The target is a helix-turn-helix conjugative transposon-like domain-containing protein from Paenibacillus: MEEQDAKRNEAEDREIEQLIERIVVDHDEQAMLAFLALFEEDMNVLSKYMRMSKDDAMQSLKLGLLEMVLNNQVIKNRKSKRK

The starting binder is a nanobody: QVQLVESGGGLVQAGGSLRLSCAASGRTSRIYSMGWYRQAPGKQRELVAAINRVGLTNYGDFVKGRFTISRGNAKNTVYLQMNSLSVEDTAVYYCAAKVSRHIFLPGVPPELYDYWGQGTQVTVSS

Predicted complex (target, then binder):
Amino acid sequence: MEEQDAKRNEAEDREIEQLIERIVVDHDEQAMLAFLALFEEDMNVLSKYMRMSKDDAMQSLKLGLLEMVLNNQVIKNRKSKRK
Amino acid sequence: QVQLVESGGGLVQAGGSLRLSCAASGRTSRIYSMGWYRQAPGKQRELVAAINRVGLTNYGDFVKGRFTISRGNAKNTVYLQMNSLSVEDTAVYYCAAKVSRHIFLPGVPPELYDYWGQGTQVTVSS
């Protein structure tokens, strides 16, 4: 149970991490679209808690997710470790 | 099930620093995100910081620049480094965890977290 969950988690995390790297390093529009698609259901759930129209909430959430990715210290730290 | 235990709270002078820890135990492989909320007497519980399994972070608006959330090597522990503390930071700080498939949330509402710690008091004196 824990071991199989861990293997599944590693595969999922690797996919998301690769998308993030393509967004941050390459400004890859296809990676941006794929990343947003992975979290579309999460954004739909969140939009119900926001005090705005669904369209406005979804736009705000998509922008917030992309800003979070572009400011991601994990990827930036890897790039900035050059001496 | 999952248990969360906070530590590292206490009394600190304004301008000082403090590091909170939250250790998760039990069935932790399902945890996708962990974070910190705080609650001062008479106020609503508010987001301080959250981090997901791939290292994406979210902070409350009042926090930017002063606090940093991170995960330990074992991934079952999160830390909150709090710098430049002021009396307005006085509160009980709660660790929270979300078990989910892909969900991590900018501005995470408290009702979406599945597990909560008992809280650790942080008191900032002038």
């Amino acid at each position: 149970m824990e071991e199989q969950d861990a293997k599944r988690n590693e595969a999922e995390d690797r996919e998301i991490e690769q998308l993030i790297e393509r967004i941050v390093v390459d400004h890859d529009e296809q990676a941006m679209l794929a990343f947003l698609a992975l979290f579309e259901e999460d954004m739909n759930v969140l939009s119900k808690y926001m005090r705005m129209s669904k369209d406005d909430a979804m736009q705000s959430l998509k922008l917030g997710l992309l800003e979070m990715v572009l400011n991601n210290q994990v990827i930036k730290n890897r790039k900035s470790k050059r001496k | 099930q999952v248990q969360l235990v906070e530590s590292g709270g206490g009394l600190v002078q304004a301008g000082g620093s403090l590091r909170l820890s939250c250790a998760a135990s039990g069935r932790t492989s399902r945890i996708y995100s962990m974070g910190w909320y705080r609650q001062a007497p008479g106020k609503q519980r508010e987001l301080v910081a959250a981090i997901n399994r791939v290292g994406l972070t979210n902070y409350g608006d009042f926090v930017k620049g002063r606090f940093t959330i991170s995960r330990g090597n074992a991934k079952n522990t999160v830390y909150l480094q709090m710098n430049s503390l002021s009396v307005e930071d006085t509160a009980v700080y709660y660790c929270a965890a979300k078990v989910s498939r892909h969900i991590f949330l900018p501005g995470v509402p408290p009702e979406l977290y599945d597990y909560w710690g008992q809280g650790t008091q942080v008191t900032v004196s002038s």

The site is mostly helical. The binder's CDR1 loop meets target Glu2, Asp5 and Asn9, while CDR2 spans acidic Glu12 and Asp13 and hydrophobic Ile16, Ile20 and Met68. CDR3 lies along target Phe39, Asp42, Leu46 and Tyr49. Numbering is sequential along each chain, not by an antibody scheme. All structures and changes in binding are computed, not measured.

## Trial 1: L105W

Engineered into the starting binder, L105W is predicted to tighten binding. In CDR3, Leu105 only grazes target Leu46. Tryptophan rests against target Met43, Leu46, Leu61, Leu65 and Met68 and adds a backbone hydrogen bond to Asp42. Its broad ring probably fills a hydrophobic pocket that leucine cannot. This variant becomes the working design.

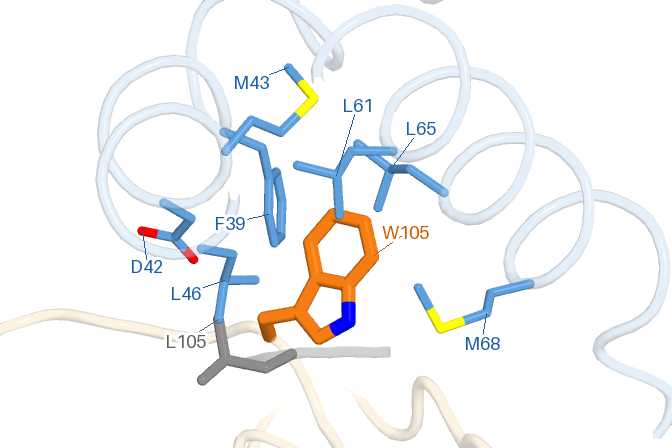
L105W, with the old side chain gray, the new one orange, and target residues including Asp42, Leu46 and Leu65 blue. Throughout, dashed lines are the polar contacts of just the one model drawn; the text goes by what most predictions agree on, which may be fewer bonds.

## Trial 2: V54P and G55H

If V54P and G55H are applied to the working design, predicted binding goes down. In CDR2, proline keeps valine's contact with target Ile16 but gives up Asp13 and Glu17. A new backbone hydrogen bond from His55 to target Asn72 apparently does not compensate, and the pair is dropped.

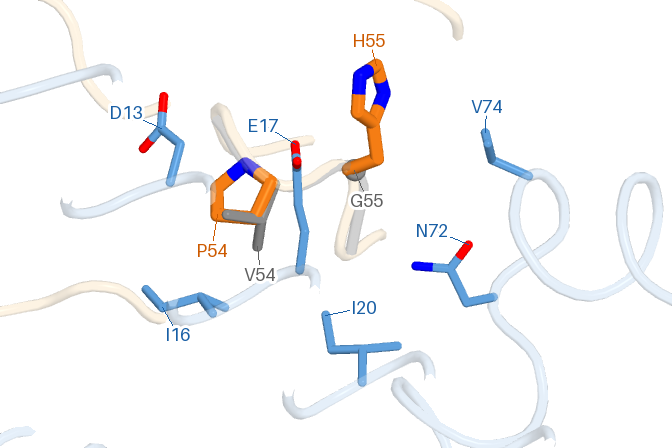
V54P and G55H with target Asp13, Ile16, Glu17 and Asn72.

## Trial 3: L112W

Variant L112W is predicted to lower affinity sharply. The larger CDR3 residue retains target Tyr49 and reaches Val45, but binder Ser29 loses contacts with target Glu2, and binder Arg53 its salt bridge to Glu12. Bulk here may unsettle the other loops, so leucine stays.

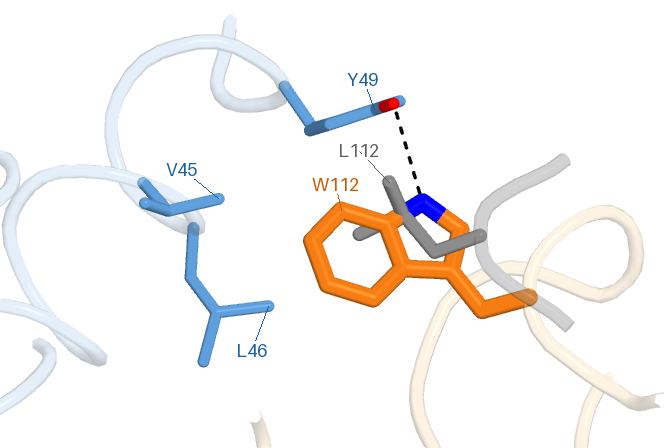
L112W with target Val45, Leu46 and Tyr49.

## Trial 4: T57V

The computed outcome for T57V, against the working design, is a wash. Both similarly sized side chains merely brush target Met68, with valine also near Asn71. The hydroxyl at this CDR2 position seems to matter little, and threonine remains.

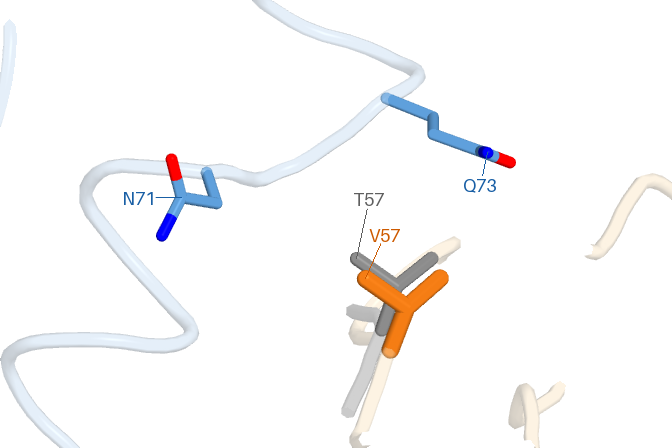
T57V with target Asn71 and Gln73.

## Trial 5: R53H and W105F

R53H with W105F is modelled as highly unfavorable and is discarded. The pair removes the arginine that bridges to target Glu12 and Asp13 and shrinks the ring in the pocket. Either could be costly, but the complex cannot be placed reliably, so the new contacts are unknown.

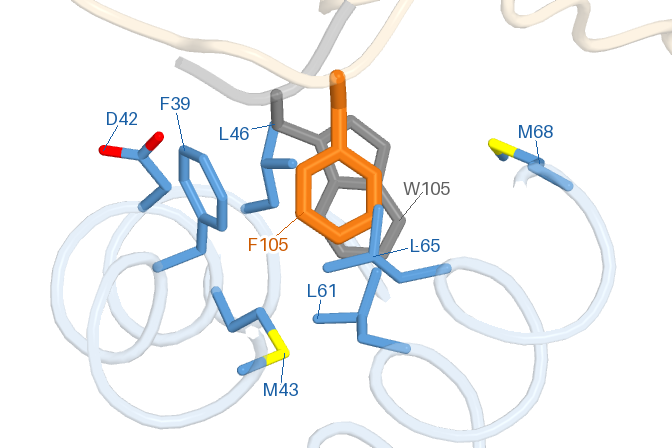
W105F with target Leu46, Leu61, Leu65 and Met68.

## Trial 6: G26D and V54W

The G26D and V54W variant falls far short of the working design in predicted binding. In CDR1, Asp26 brings a negative charge where glycine skimmed target Glu2, while Trp54 in CDR2 loses target Asp13. The binder shifts, and its Ser29 lets go of Glu2. Repulsion, crowding or both may be responsible.

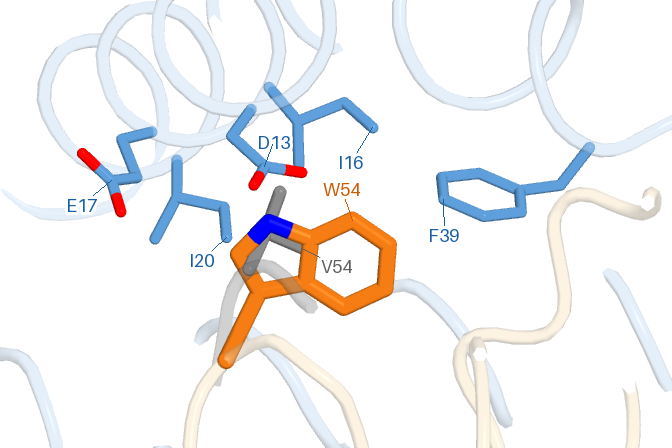
V54W with target Asp13, Ile16 and Glu17.

## Trial 7: W105Y and L112V

Built into the working design, W105Y and L112V are expected to loosen binding greatly. Tyr105 keeps target Leu46, Leu61 and Leu65 but loses Met43, Met68 and the bond to Asp42. The shorter Val112 no longer holds target Tyr49. Thinner packing at both CDR3 positions is the likely cause, and neither mutation is kept.

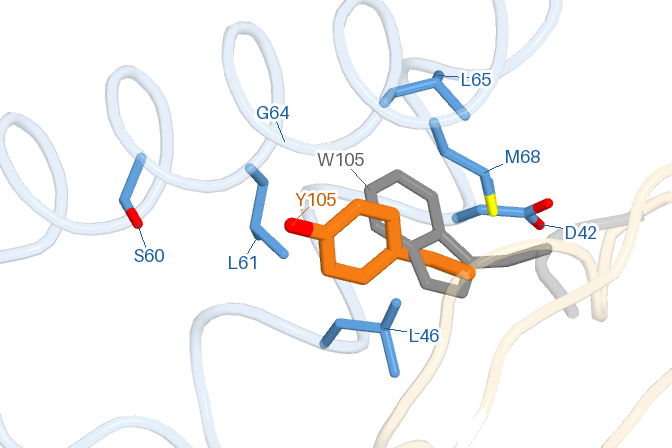
W105Y with target Asp42, Leu46, Leu61 and Leu65.

## Trial 8: S29T and L112G

If S29T and L112G are applied, computed binding drops steeply. Binder position 29 loses its hydrogen bonds to target Glu2 and Asn9, and Gly112 has no side chain to lay on target Tyr49. With both CDR1 and CDR3 giving up contacts, the cost cannot be assigned to either.

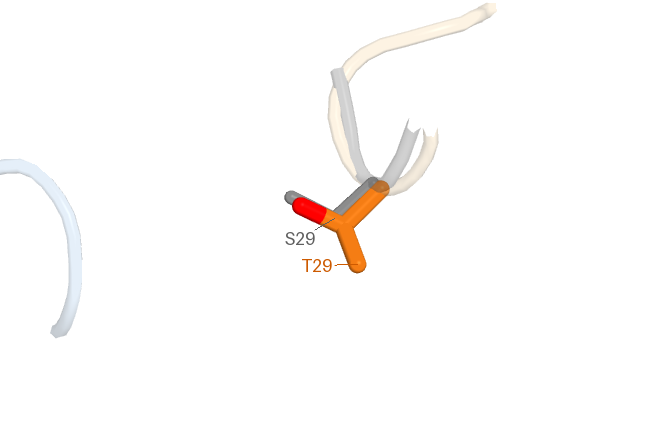
S29T, with the old binder laid onto the new pose and no target residue close enough to draw.

## Trial 9: I103L and F104R

The variant with I103L and F104R is predicted to enhance affinity. Leu103 touches target Asp42 and Val45 just as isoleucine did. Arg104 preserves the contacts with target Ile16, Phe39 and Asp42 and adds a hydrogen bond to the backbone of Leu38. A long side chain with a positive tip plausibly suits this hydrophobic patch bordered by acids, though neither mutation is tested alone. Both join the working design.

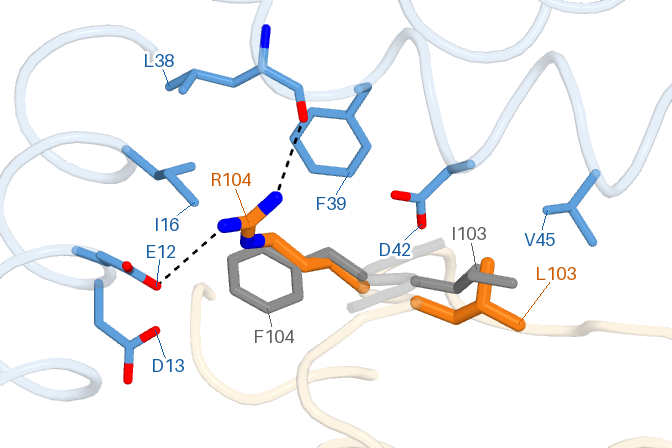
I103L and F104R with target Ile16, Leu38, Phe39, Asp42 and Val45.

## Trial 10: W105R and P109Y

For W105R with P109Y, the predicted outcome is a heavy loss. No dependable structure emerges to explain it. Arginine would bring charge among the target's pocket leucines, and tyrosine replaces a rigid CDR3 proline seated on target Leu46 and Tyr49. Both are set aside.

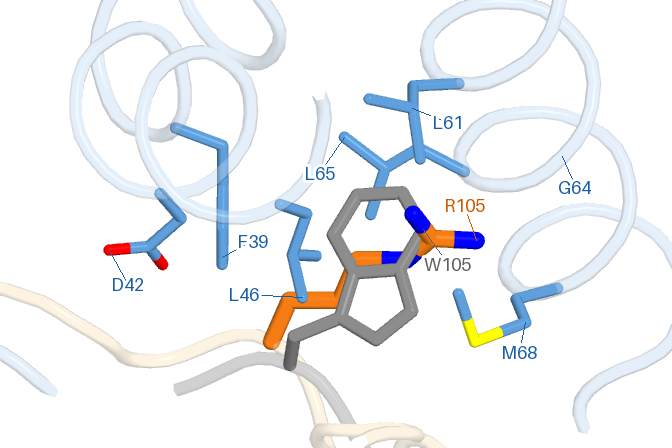
W105R with target Asp42, Leu46, Leu61 and Leu65.

## Trial 11: K98L and V99T

K98L with V99T is computed to be favorable. Neither CDR3 position holds a stable contact with the target before or after, yet binder Thr28 and Ser29 gain hydrogen bonds to target Glu2. The benefit may be indirect, perhaps through loop shape. Both mutations enter the working design.

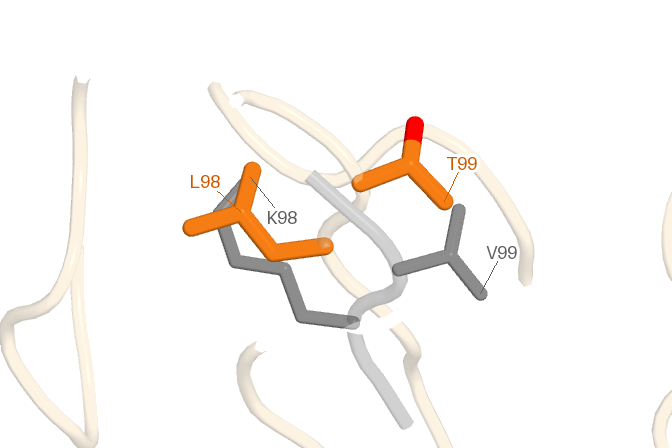
K98L and V99T, with no target residue near enough to draw.

## Trial 12: G55A and R101F

The G55A and R101F variant parallels the working design in predicted binding. Ala55 gains a backbone hydrogen bond to target Asn72, and Phe101 removes a positive CDR3 charge near target Arg8 without forming a lasting contact. These apparent advantages bring no net gain and are not retained.

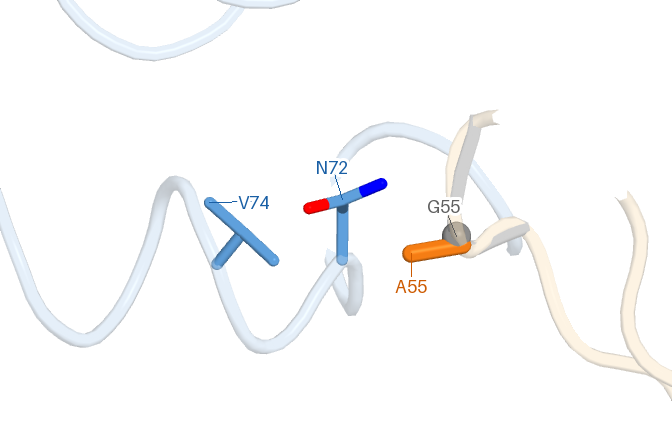
G55A with target Asn72 and Val74.

## Trial 13: Y32N

Introduced into the working design, Y32N preserves modelled binding. In CDR1, Tyr32 only skims target Asp13 and Ile16, and asparagine makes no stable contact, suggesting that the ring contributes little. Tyrosine stays.

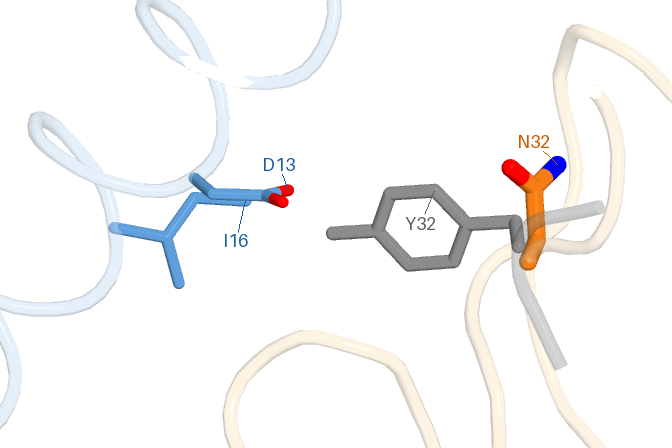
Y32N with target Asp13 and Ile16.

## Trial 14: R104I and W105Y

If R104I and W105Y are applied, binding is expected to fall. Ile104 cannot supply arginine's hydrogen bond to target Leu38, and CDR1 loses backbone bonds to Glu2. Tyr105 packs widely and even bonds to the backbone of target Leu61, so a well-connected residue does not guarantee a better variant. The pair is rejected.

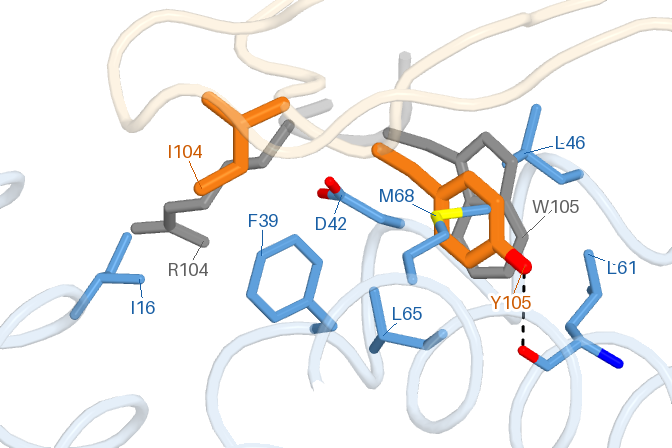
R104I and W105Y with target Phe39, Asp42, Leu61 and Leu65.

## Trial 15: T28S and R104Y

The variant carrying T28S and R104Y has much lower predicted affinity. Tyr104 trades the hydrogen bond with target Leu38 for one with Glu12, while binder positions 28 and 29 lose their backbone bonds to target Glu2. These losses echo Trial 14, although either mutation could be responsible.

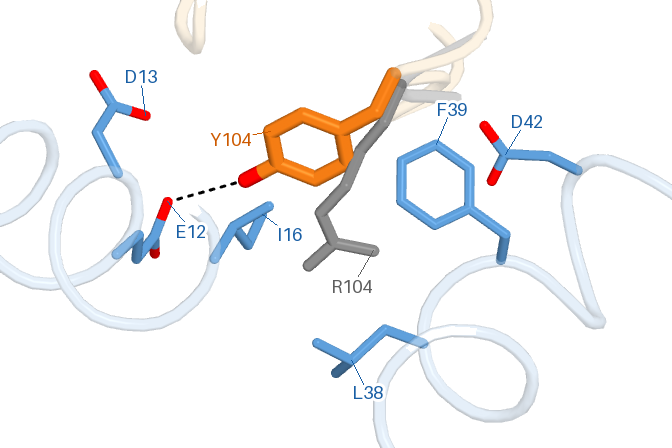
R104Y with target Glu12, Ile16, Leu38 and Phe39.

## Trial 16: L103Y and W105D

The computed result for L103Y with W105D is a large loss, with no trustworthy placement of the binder. Aspartate would leave the pocket underfilled and put a negative charge near target Asp42. The effect of Tyr103 cannot be separated out.

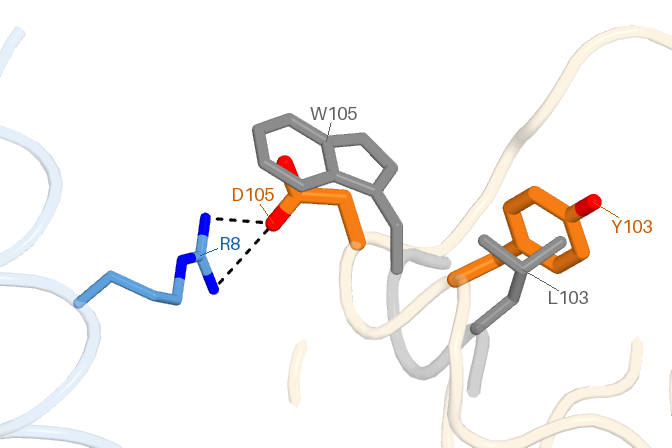
L103Y and W105D with target Arg8, the old binder laid onto the new pose.

## Trial 17: T57Y and P106I

T57Y with P106I is predicted to be strongly unfavorable. Tyr57 gains contact with target Asn72 as binder Val54 loses its hold on Asn72 and Ile20. Ile106 still rests on target Met68. The contacts do not readily explain so large a drop; proline may be needed to brace CDR3.

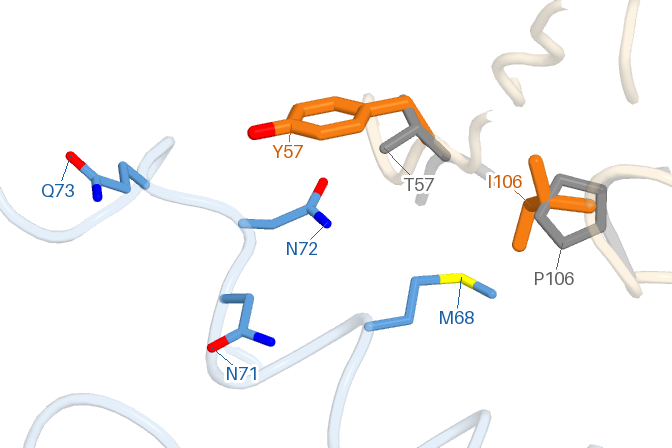
T57Y and P106I with target Met68, Asn71 and Asn72.

## Trial 18: R27L and Y32M

The R27L and Y32M variant roughly matches the working design in computed binding and is not adopted. Both CDR1 positions touch the target only lightly, before and after. Binder Thr28 and Ser29 lose their backbone bonds to target Glu2 here too, so that loss alone probably does not explain the earlier drops.

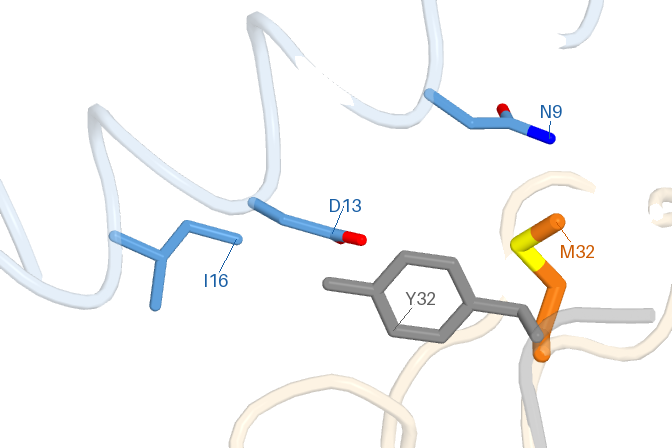
Y32M with target Asn9, Asp13 and Ile16.

## Trial 19: G55L and L56W

Engineered into the working design, G55L and L56W loosen predicted binding severely. Trp56 keeps leucine's contacts and adds target Leu65 and Asn72, while Leu55 remains peripheral. However, binder Arg53 loses its hydrogen bond to target Asn9, and binder Val54 leaves Ile20. The added bulk may keep CDR2 from seating well.

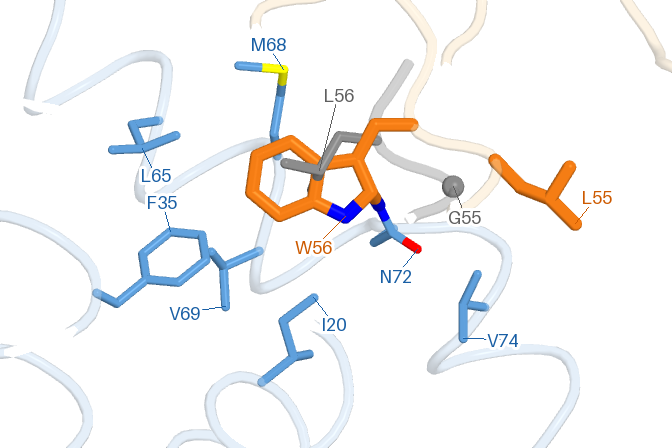
G55L and L56W with target Ile20, Phe35, Met68 and Asn72.

## The resulting design

The best design carries K98L, V99T, I103L, F104R and L105W. It is predicted to bind far better than the starting nanobody, and its interface is modelled with confidence.

Its sequence is: QVQLVESGGGLVQAGGSLRLSCAASGRTSRIYSMGWYRQAPGKQRELVAAINRVGLTNYGDFVKGRFTISRGNAKNTVYLQMNSLSVEDTAVYYCAALTSRHLRWPGVPPELYDYWGQGTQVTVSS

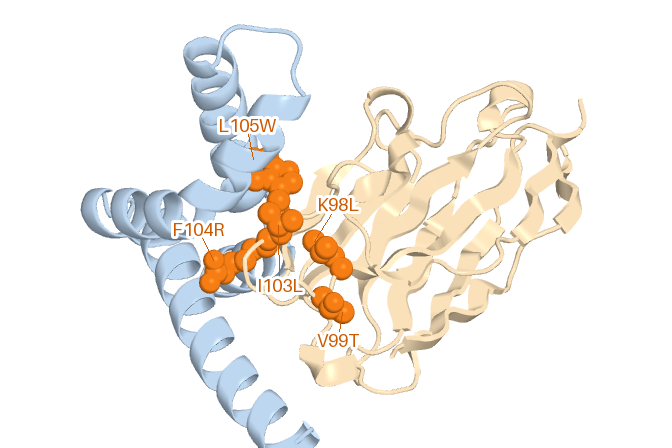
The whole final complex, with the target pale blue, the binder pale orange and the mutated side chains as orange spheres.

## What this target wants

The predictions favor an interface centered on CDR3. Binder position 105 does best with tryptophan among target Leu46, Leu61, Leu65 and Met68. Every variant replacing it fares worse, although each carries another mutation. Arginine is favored at 104, alongside Leu103, where it lies on target Phe39 and bonds to Leu38 and Asp42. The binder's Leu98 and Thr99 help as a pair, apparently indirectly.

Around this center, the predictions favor keeping binder Arg53 against target Asp13, a small polar Ser29 near the target's N-terminus, and modest hydrophobic residues at binder positions 54, 56 and 112, along with the prolines at 106 and 109. Binder positions 27, 32 and 101 look more tolerant. The changes to avoid appear to be charge or a smaller ring at 105, extra bulk in CDR2, and either enlarging or shrinking Leu112.